# Substitutions in an antibody Fv against a tetratricopeptide repeat protein

The target was a tetratricopeptide repeat protein from Dinophyceae, possibly a single domain of it. The binder was an antibody Fv, with a heavy chain (HC) and a light chain (LC). Numbering is sequential along each chain.

Target: MLYTDYGFTLVALGRFEEAVGPLQQGLTRNAAVPHAQNALGYAFANMQMLQEAQDAFAQGLEYDPENPLIWSNLAVVWMAAGAFQQAAQGLEKALALETGP

Starting Fv: VH: DVQLQESGPSLVKPSQTLSLTCSVTGDSITNNFWSWIRKFPGNRLEYMGFVDYKGKTYYNPSLKSRISITRDTSKNQYYLDLNSVTTEDTATYYCANNNLAYWGQGTLVTVSA VL: DIVLTQSPATLSVTPGNSVSLSCRASQSAIYFLHWYQQKSHESPRLLIKYGDKLQSGIPSRFSGSGSGTDFTLSINSVETEDFGMYFCQQSVDYPYTFGGGTKLEIK

The predicted pose of the binder on its target:
């Protein structure tokens, strides 16, 4: 958890490239931390590394497929990559998760 | 190398509780989400539920609160309890990590009077 | 629950020929669809993740394609060791669900 906490702090400071190492190190120790996968994906997205961002968000969804934040972030990355139908599906999923039950 | 192994009784009487243990080696159970899956006669697979790295659980609604998944981090084990079993619960039971990349060998549990 | 329908239920093939196995989802899985092989007396073995990502240690004659509701597992030049059951599994929504399986057998 210490590596992931450090990575979160770096993301919050906008130091995205620096956040990647600590986040990846934390995920090596525990891959099933969906919010760490989300932070990693967000860092990659802000670095314009769209495929790496997609992969990180997808990993987060394997462990928490009902997380509307991860779905919405993935949808934003899909839109940036031109995958508009996938993005629409992701946003619809995020909306459904926030409104029910 | 992560390895999982199921253990428990192979025969359970109807109305009793089916209790299984999954022993995990090669990684700490606090480093993953851990799940139970069963395969019925006729090759139908059913995802039963998981326990996450904080001990929070998810259960398939099809099991109607008959299921309990717990863990013991000091033994590096997690457990399945399935209450009030019937012959329809006869299946091969597998433990696995939640992304279903690592599976145990499976254990056949027969529910019979 | 998302229903995964696999076809055909049984596929007979002579070794050396190529085959395709179908998995259709009752609602979109996007690309969160995975393929497993299960031989007699063994646990499932992960072959393909995310529709088309071949897993480490899996022969390159296996490949996956598709997205949304229609997914295909292809085996180019089937070998005798490939006979057994094949399952698809979705991870877009809980509970995770599996297809009914395709039995690949020698012709």
């Amino acid at each position: 958890m210490l590596y992931t906490d450090y990575g979160f702090t770096l993301v919050a400071l906008g130091r995205f490239e620096e956040a990647v190492g600590p986040l990846q190190q934390g995920l090596t120790r525990n891959a099933a931390v969906p919010h760490a996968q989300n932070a990693l994906g967000y860092a990659f997205a802000n670095m314009q590394m769209l495929q790496e961002a997609q992969d990180a968000f997808a990993q987060g969804l394997e462990y928490d497929p009902e997380n509307p934040l991860i779905w919405s972030n993935l949808a934003v990355v899909w839109m940036a990559a031109g995958a508009f139908q996938q993005a629409a599906q992701g946003l619809e999923k995020a909306l459904a998760l926030e409104t029910g039950p | 190398d992560v390895q999982l192994q199921e253990s428990g009784p192979s025969l359970v009487k109807p109305s009793q509780t089916l209790s299984l243990t999954c022993s995990v080696t090669g990684d700490s159970i606090t480093n993953n989400f851990w799940s139970w899956i069963r395969k019925f006669p006729g090759n139908r697979l059913e995802y039963m539920g998981f326990v996450d790295y904080k001990g929070k659980t998810y259960y398939n609604p099809s099991l109607k609160s008959r299921i309990s998944i717990t863990r013991d981090t000091s033994k590096n084990q997690y457990y399945l309890d399935l209450n009030s079993v019937t012959t329809e619960d006869t299946a091969t039971y597998y433990c696995a990590n939640n992304n279903l990349a690592y599976w145990g060998q499976g254990t056949l549990v027969t529910v019979s009077a | 629950d998302i229903v995964l329908t696999q076809s055909p239920a049984t596929l007979s093939v002579t070794p050396g020929n190529s085959v395709s196995l179908s998995c259709r989802a009752s609602q979109s899985a996007i690309y969160f669809l995975h393929w497993y092989q299960q031989k007699s007396h063994e646990s499932p073995r992960l072959l393909i993740k995310y529709g088309d990502k071949l897993q480490s240690g899996i022969p390159s004659r296996f490949s996956g394609s598709g997205s949304g509701t229609d997914f295909t597992l292809s085996i180019n030049s089937v070998e005798t060791e490939d006979f057994g059951m094949y399952f698809c599994q979705q991870s877009v929504d809980y509970p995770y669900t599996f297809g009914g399986g395709t039995k690949l057998e020698i012709k």

The target site spanned helices and loops. The helices presented the aromatic Y63, W71 and W78, the acidic D55 and E62, and the polar or basic Q54, Q86, Q89 and K93. The loops contributed A32, D64, P65 and E66.

All structures and binding outcomes here were predicted by computation, and none was measured. Each mutant was made from, and compared with, the best design so far, called the parent.

## 1. HC Y53Q and LC Y31I

HC Y53Q with LC Y31I was predicted to bind more tightly. In CDR-H2, Y53 had packed on target V33, whereas glutamine only grazed target A32, P34 and Y63. In CDR-L1, isoleucine gave up the tyrosine's hydrogen bond to target W78 and its contact with Q86, and rested against Q54 and W78.

LC K53 also gained a salt bridge with target D55. The smaller side chains may have let the Fv settle differently, though neither could be credited alone. This mutant became the parent.

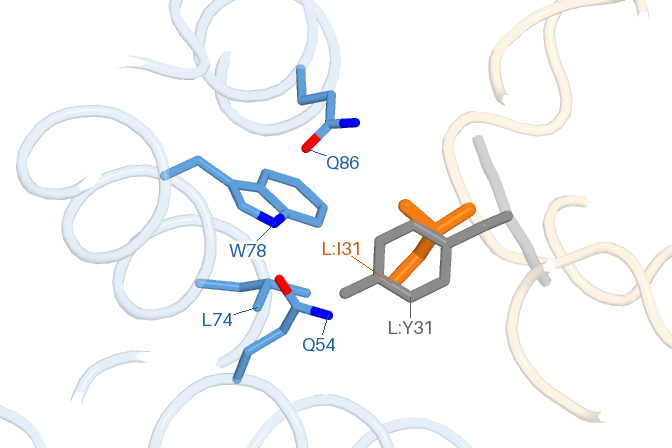
LC Y31I is shown with target Q54, L74, W78 and Q86, with the old side chain gray, the new one orange and target residues blue. Here and below, any dashes link polar atoms that lie close in one sampled model; the text follows the consensus of the predictions, so the two can differ.

## 2. HC N31T and LC D93V

HC N31T with LC D93V was predicted to bind far more weakly, and no reliable complex emerged. In the parent, HC N31 in CDR-H1 had hydrogen-bonded to target N30, and LC D93 in CDR-L3 had formed a salt bridge with target K93. Valine cannot pair with a charge, making that bridge a plausible loss. The parent was retained.

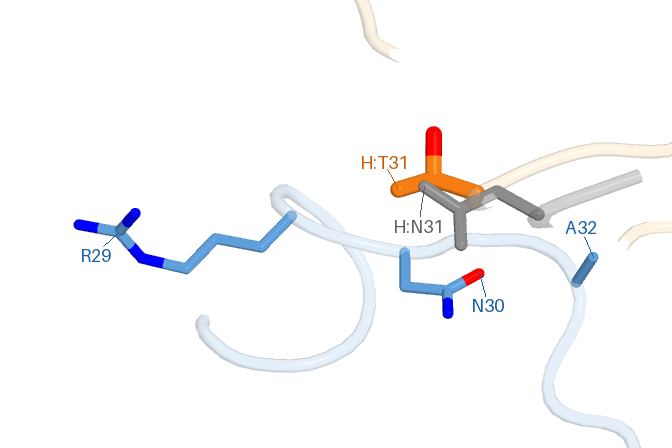
HC N31T is shown with target R29, N30 and A32.

## 3. LC F32S and LC K49A

Combining LC F32S and LC K49A was predicted to impair binding severely, leaving the binding mode uncertain. F32 in CDR-L1 had lain against target L61, W71 and W78, while the framework residue K49 had paired with target E62. Serine is too small and polar to cover such a hydrophobic patch, and alanine has no charge. Either loss could have mattered, and both substitutions were discarded.

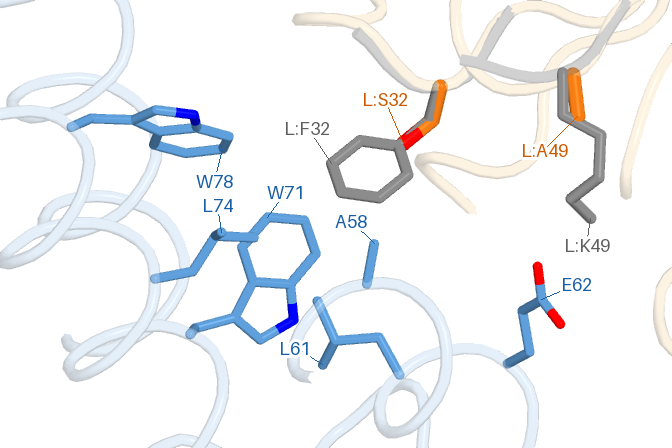
LC F32S and K49A are laid onto the parent's pose, with target A58, L61, E62, W71, L74 and W78.

## 4. HC N31Y and LC Y50F

With HC N31Y and LC Y50F, predicted binding was essentially unchanged. HC Y31 lost the asparagine's hydrogen bond and only brushed target N30 and A32. In CDR-L2, F50 lacked the hydroxyl that had bonded to target E62, but its ring packed against A58, Q59 and E62. Neither hydrogen bond appeared indispensable, perhaps because the wider ring contact compensated. The parent stayed.

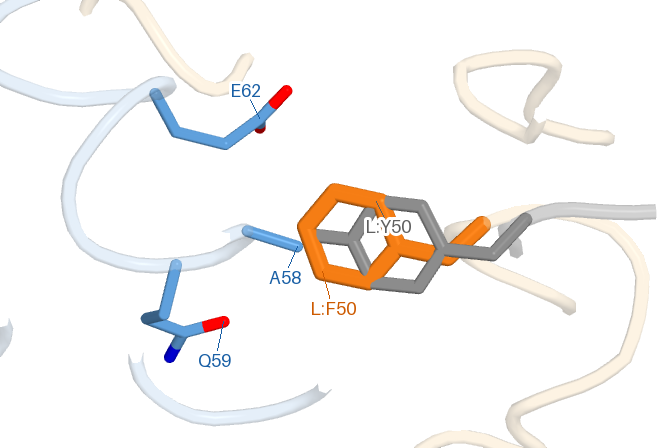
LC Y50F is shown with target A58, Q59 and E62.

## 5. LC I31V and LC Y50L

The mutant carrying LC I31V and LC Y50L was expected to be a much weaker binder and could not be placed reliably on the target. I31 had contacted target Q54 and W78, and Y50 had contacted A58 and hydrogen-bonded to E62. Since phenylalanine had been tolerated at LC 50, losing the ring was a likelier problem than losing the hydroxyl, although the shorter valine could also have been responsible. Neither was kept.

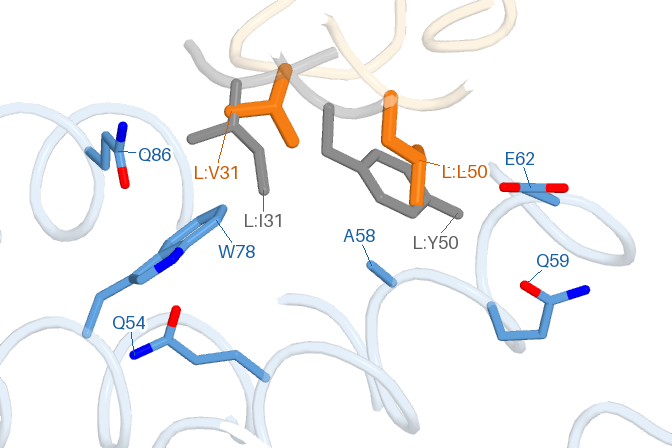
LC Y50L and I31V are shown with target Q54, A58, Q59, E62, W78 and Q86.

## 6. LC V92F and LC Y94F

LC V92F and LC Y94F, both in CDR-L3, were together predicted to improve binding. F92 preserved the valine's backbone hydrogen bond to target K93 and added packing against W71 and Q89, where a broad ring plausibly covered more surface. F94 made no persistent contact, whereas Y94 had touched target P65.

Elsewhere, HC F50 reached target P65, HC Y58 reached E66, and the LC S28 backbone bonded to Q89. LC I30 lost target W71 and LC I31 lost W78. The benefit could thus have come from a wider rearrangement. Both substitutions were carried forward.

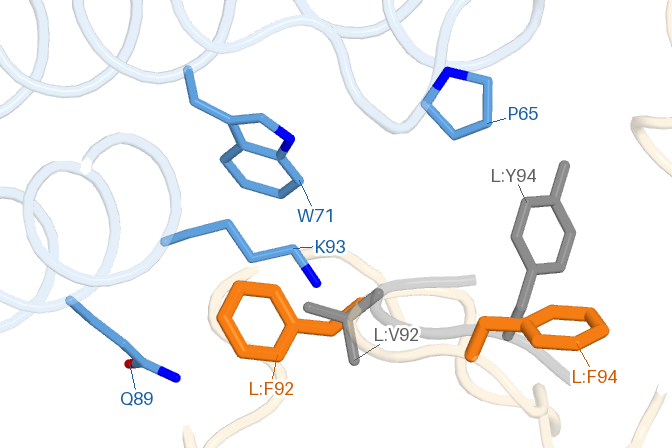
LC V92F and Y94F are shown with target P65, W71, Q89 and K93.

## 7. HC Q53V and LC K49N

HC Q53V with LC K49N was predicted to bind worse. HC Q53 had by now formed a hydrogen bond to the backbone of target A32, which valine's side chain could not make; it merely skimmed Y63. The shorter, neutral LC N49 scarcely reached target E62 and lost the salt bridge. Both positions seemed to need a long polar side chain, though their effects were not separated. The parent stood.

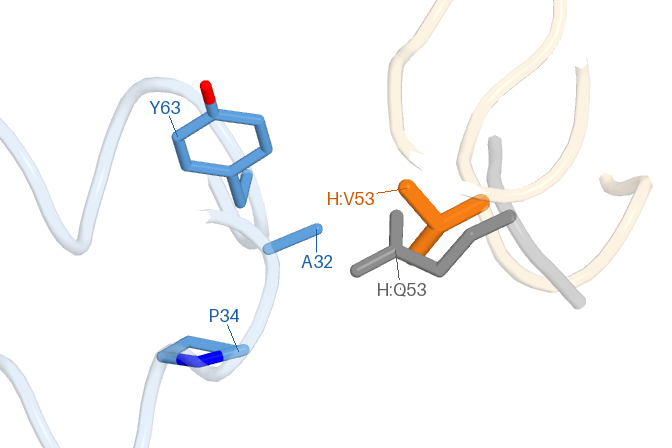
HC Q53V is shown with target A32, P34 and Y63.

## 8. HC N99G

HC N99G left predicted binding about the same. In CDR-H3, asparagine had rested against target E62, and glycine hydrogen-bonded to it through the backbone instead. Packing was lost between HC F50 and target P65, LC F32 and target W78, and LC Y50 and target E62. The asparagine side chain appeared dispensable, but without a gain the substitution was not adopted.

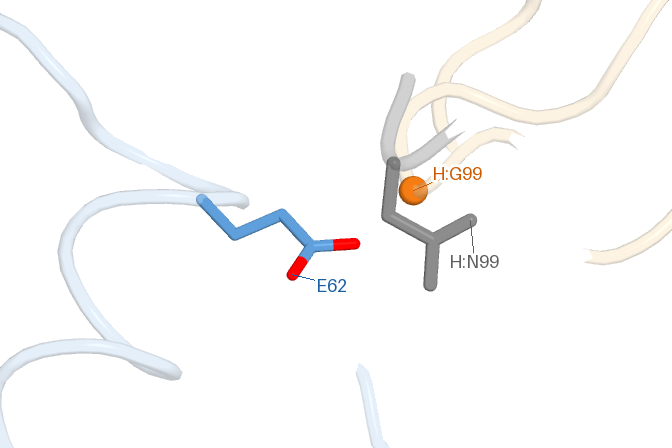
HC N99G is shown with target E62.

## 9. HC Q53Y and LC D93S

Predicted binding was reduced by HC Q53Y with LC D93S. The restored tyrosine traded the hydrogen bond to target A32 for packing on P34, and serine made only marginal contact with target K93, with no salt bridge. LC K53 also lost its bridge to target D55, and LC F92 its contact with Q89. The lost polar pairings offered a likely explanation, and the parent was kept.

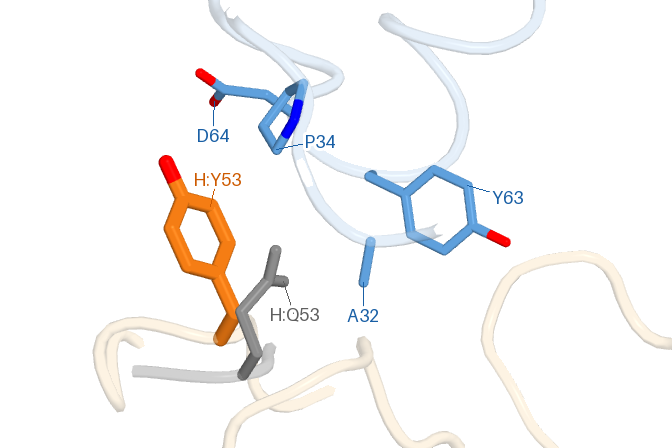
HC Q53Y is shown with target A32, P34, Y63 and D64.

## 10. HC N32R and LC I30N

HC N32R with LC I30N was expected to be a weaker binder. In CDR-H1, arginine stayed at the fringe of target Y63, much like the asparagine, and grazed A32. In CDR-L1, I30 had packed against target W78, Q86 and Q89; N30 kept W78 and Q86 and hydrogen-bonded to Q89.

LC I31 regained target W78, but LC S28 lost its backbone bond to Q89 and LC F92 its packing there. A polar amide may have suited the tryptophan's surroundings less well than isoleucine. The pair was rejected.

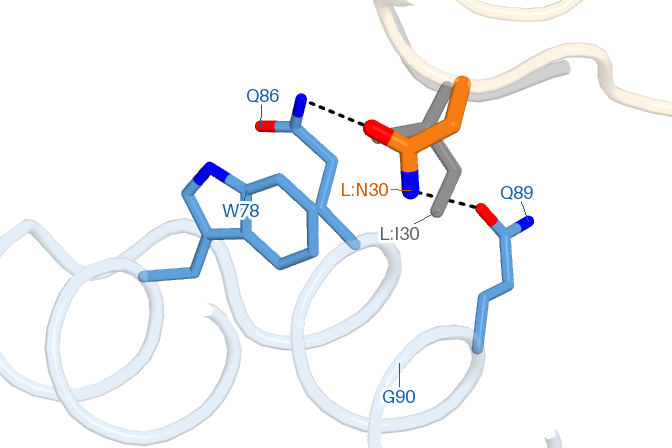
LC I30N is shown with target W78, Q86, Q89 and G90.

## 11. HC N32L and LC A29N

The mutant with HC N32L and LC A29N was predicted to bind more weakly. Leucine packed against target Y63, which the asparagine had only brushed, while LC 29 in CDR-L1 had no lasting target contact before or after. HC F50 lost target P65. These contacts did not clearly explain the decline, and the parent remained.

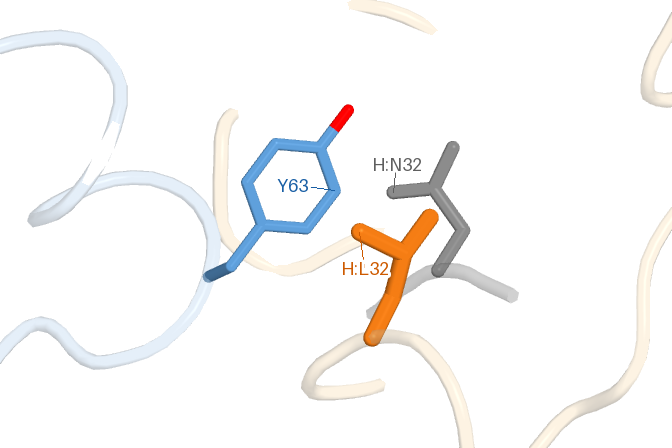
HC N32L is shown with target Y63.

## 12. HC F33R

After HC F33R, predicted binding was about unchanged. The CDR-H1 phenylalanine had lain against target Y63, D64 and P65. Arginine kept Y63 and P65, presumably through its aliphatic stem, but formed no salt bridge with the nearby acids, and HC F50 lost P65. A ring seemed unnecessary here, but the mutant did not replace the parent.

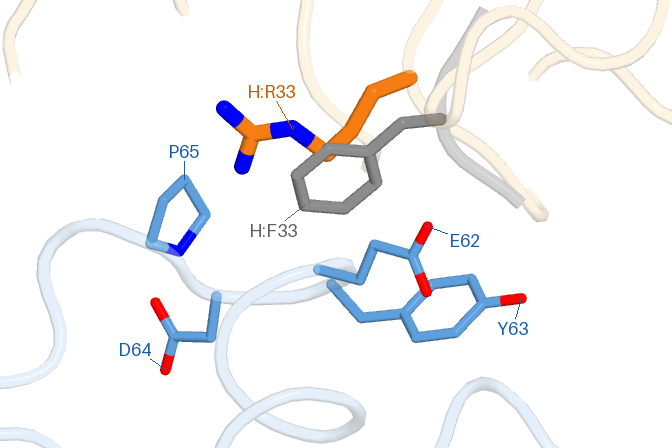
HC F33R is shown with target E62, Y63, D64 and P65.

## 13. HC Y58R and LC Y96F

HC Y58R with LC Y96F was predicted to bind better. In CDR-H2, arginine kept the tyrosine's packing against target E66 and added a salt bridge to it. LC 96 in CDR-L3 stayed at the edge of target P65 with either ring. HC N98 gained contact with target E62, while HC F50 lost P65. The new charge pair was the likeliest cause, though it was not tested alone. This mutant became the parent.

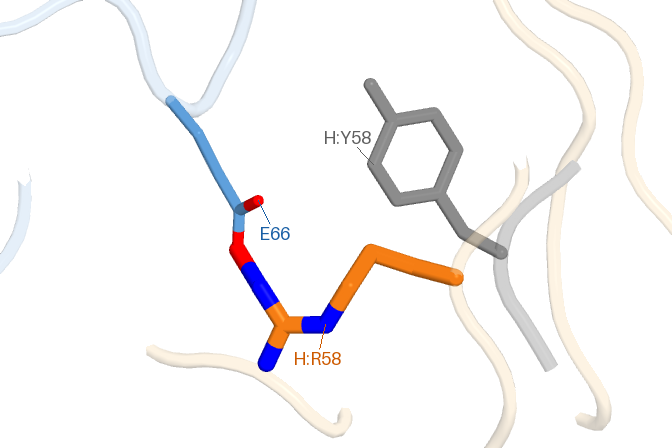
HC Y58R is shown with target E66.

## 14. LC F92L and LC F94Y

LC F92L with LC F94Y was predicted to bind much worse. Leucine retained target W71 and the backbone bond to K93 but no longer packed on Q89. F94 had only skirted target E66 and K93, and Y94 made no stable contact. HC N98 also lost target Y63. The result fitted a preference for phenylalanine at LC 92, but such modest contact changes did not fully explain its size. Both phenylalanines stayed.

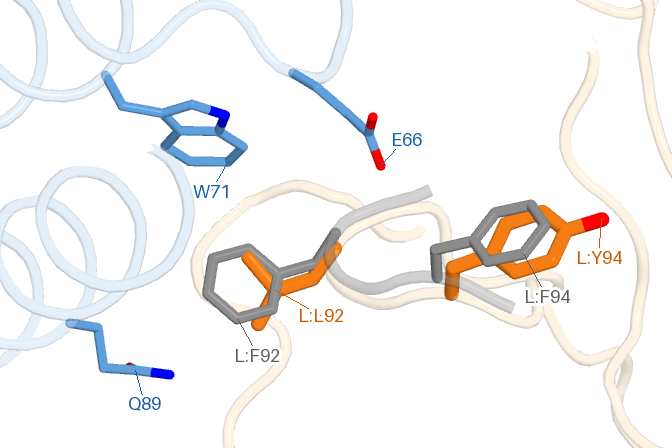
LC F92L and F94Y are shown with target E66, W71 and Q89.

## 15. LC S28T and LC F92Y

LC S28T with LC F92Y was predicted to impair binding. In CDR-L1, serine had hydrogen-bonded to target Q89 through both backbone and side chain, whereas threonine only leaned against it. Y92 kept target W71 and the backbone bond to K93, but its packing shifted from Q89 to K93.

HC N31, HC Q53 and LC F96 gained packing on target N30, A32 and P65, respectively, while HC N32 lost Y63 and HC N98 lost E62. The added methyl and hydroxyl may have upset the fit around Q89. Neither was carried forward.

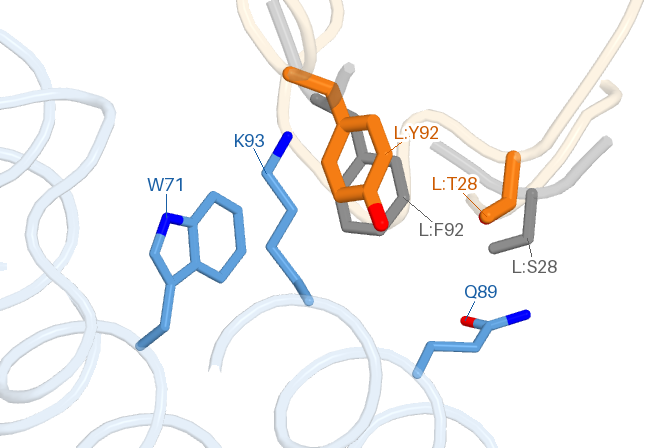
LC F92Y and S28T are shown with target W71, Q89 and K93.

## 16. HC F33V

HC F33V was predicted to bind more tightly. Phenylalanine had contacted target E62, Y63 and P65 in this parent, and valine kept Y63 and P65. HC F50 regained target P65, suggesting that a compact side chain made room for its neighbor, as the long arginine had not.

The contacts explained the gain only partly: HC N98 lost packing on target E62 and Y63, LC Y50 lost packing on E62, and HC D52 came near the like-charged target D64. The mutant became the parent.

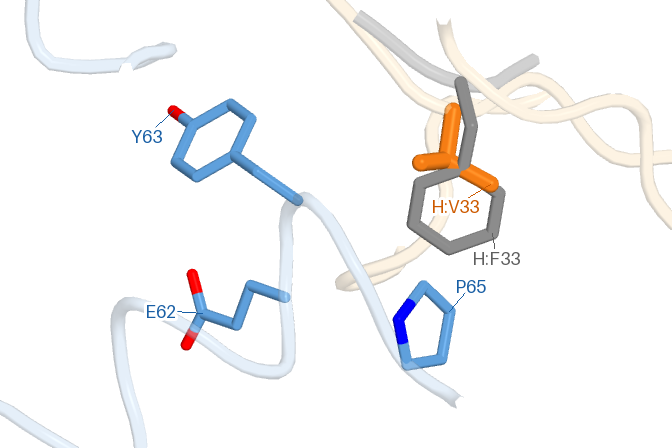
HC F33V is shown with target E62, Y63 and P65.

## 17. HC N32D

HC N32D reduced predicted binding. Asparagine and aspartate both packed against target Y63, so the contacts showed no cause. Because the two are nearly the same shape, the negative charge was the likely culprit, with Y63 flanked by the acidic E62 and D64. The parent was retained.

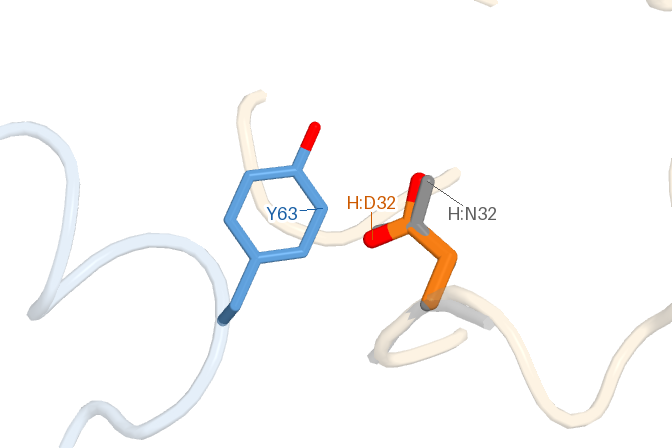
HC N32D is shown with target Y63.

## The best design and what the target favors

The best design was mutant 16, carrying HC F33V, Y53Q and Y58R with LC Y31I, V92F, Y94F and Y96F. It was predicted to bind far more tightly than the starting Fv, with a confidently modelled interface.

Best design: VH: DVQLQESGPSLVKPSQTLSLTCSVTGDSITNNVWSWIRKFPGNRLEYMGFVDQKGKTRYNPSLKSRISITRDTSKNQYYLDLNSVTTEDTATYYCANNNLAYWGQGTLVTVSA VL: DIVLTQSPATLSVTPGNSVSLSCRASQSAIIFLHWYQQKSHESPRLLIKYGDKLQSGIPSRFSGSGSGTDFTLSINSVETEDFGMYFCQQSFDFPFTFGGGTKLEIK

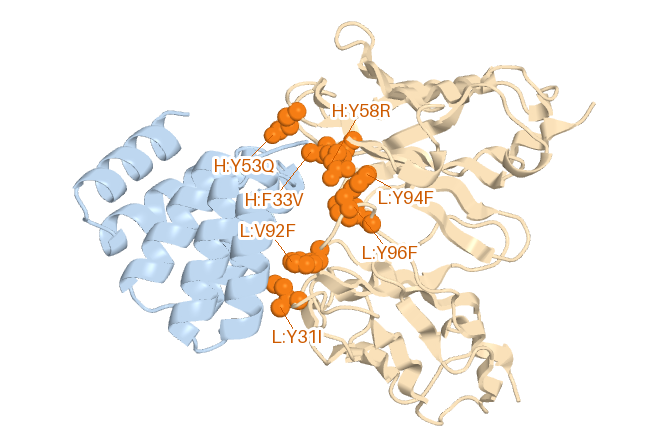
The whole final complex is shown with the target pale blue, the binder pale orange and the side chains that differ from the start as orange spheres.

The predictions favored hydrophobic cover for the target's tryptophans: LC F32 against L61, W71 and W78, LC I30 against W78, and LC F92 against W71 and Q89. They also favored an aromatic ring at LC 50 beside target A58 and a compact valine at HC 33 beside target Y63 and P65.

Around these, they favored complementary charges, with LC K49 at target E62, LC K53 at target D55, HC R58 at target E66 and LC D93 at target K93. Hydrogen bonds from HC Q53 to the target A32 backbone and from LC S28 to target Q89 completed the pattern.

The predictions disfavored an acid at HC 32, and mutants that removed salt bridges, shrank the rings at LC 32, 50 or 92, or loosened the fit around target Q89. Most of these preferences rested on paired substitutions; only the gain from HC F33V, the loss from HC N32D and the tolerance of HC N99G and F33R were seen in isolation.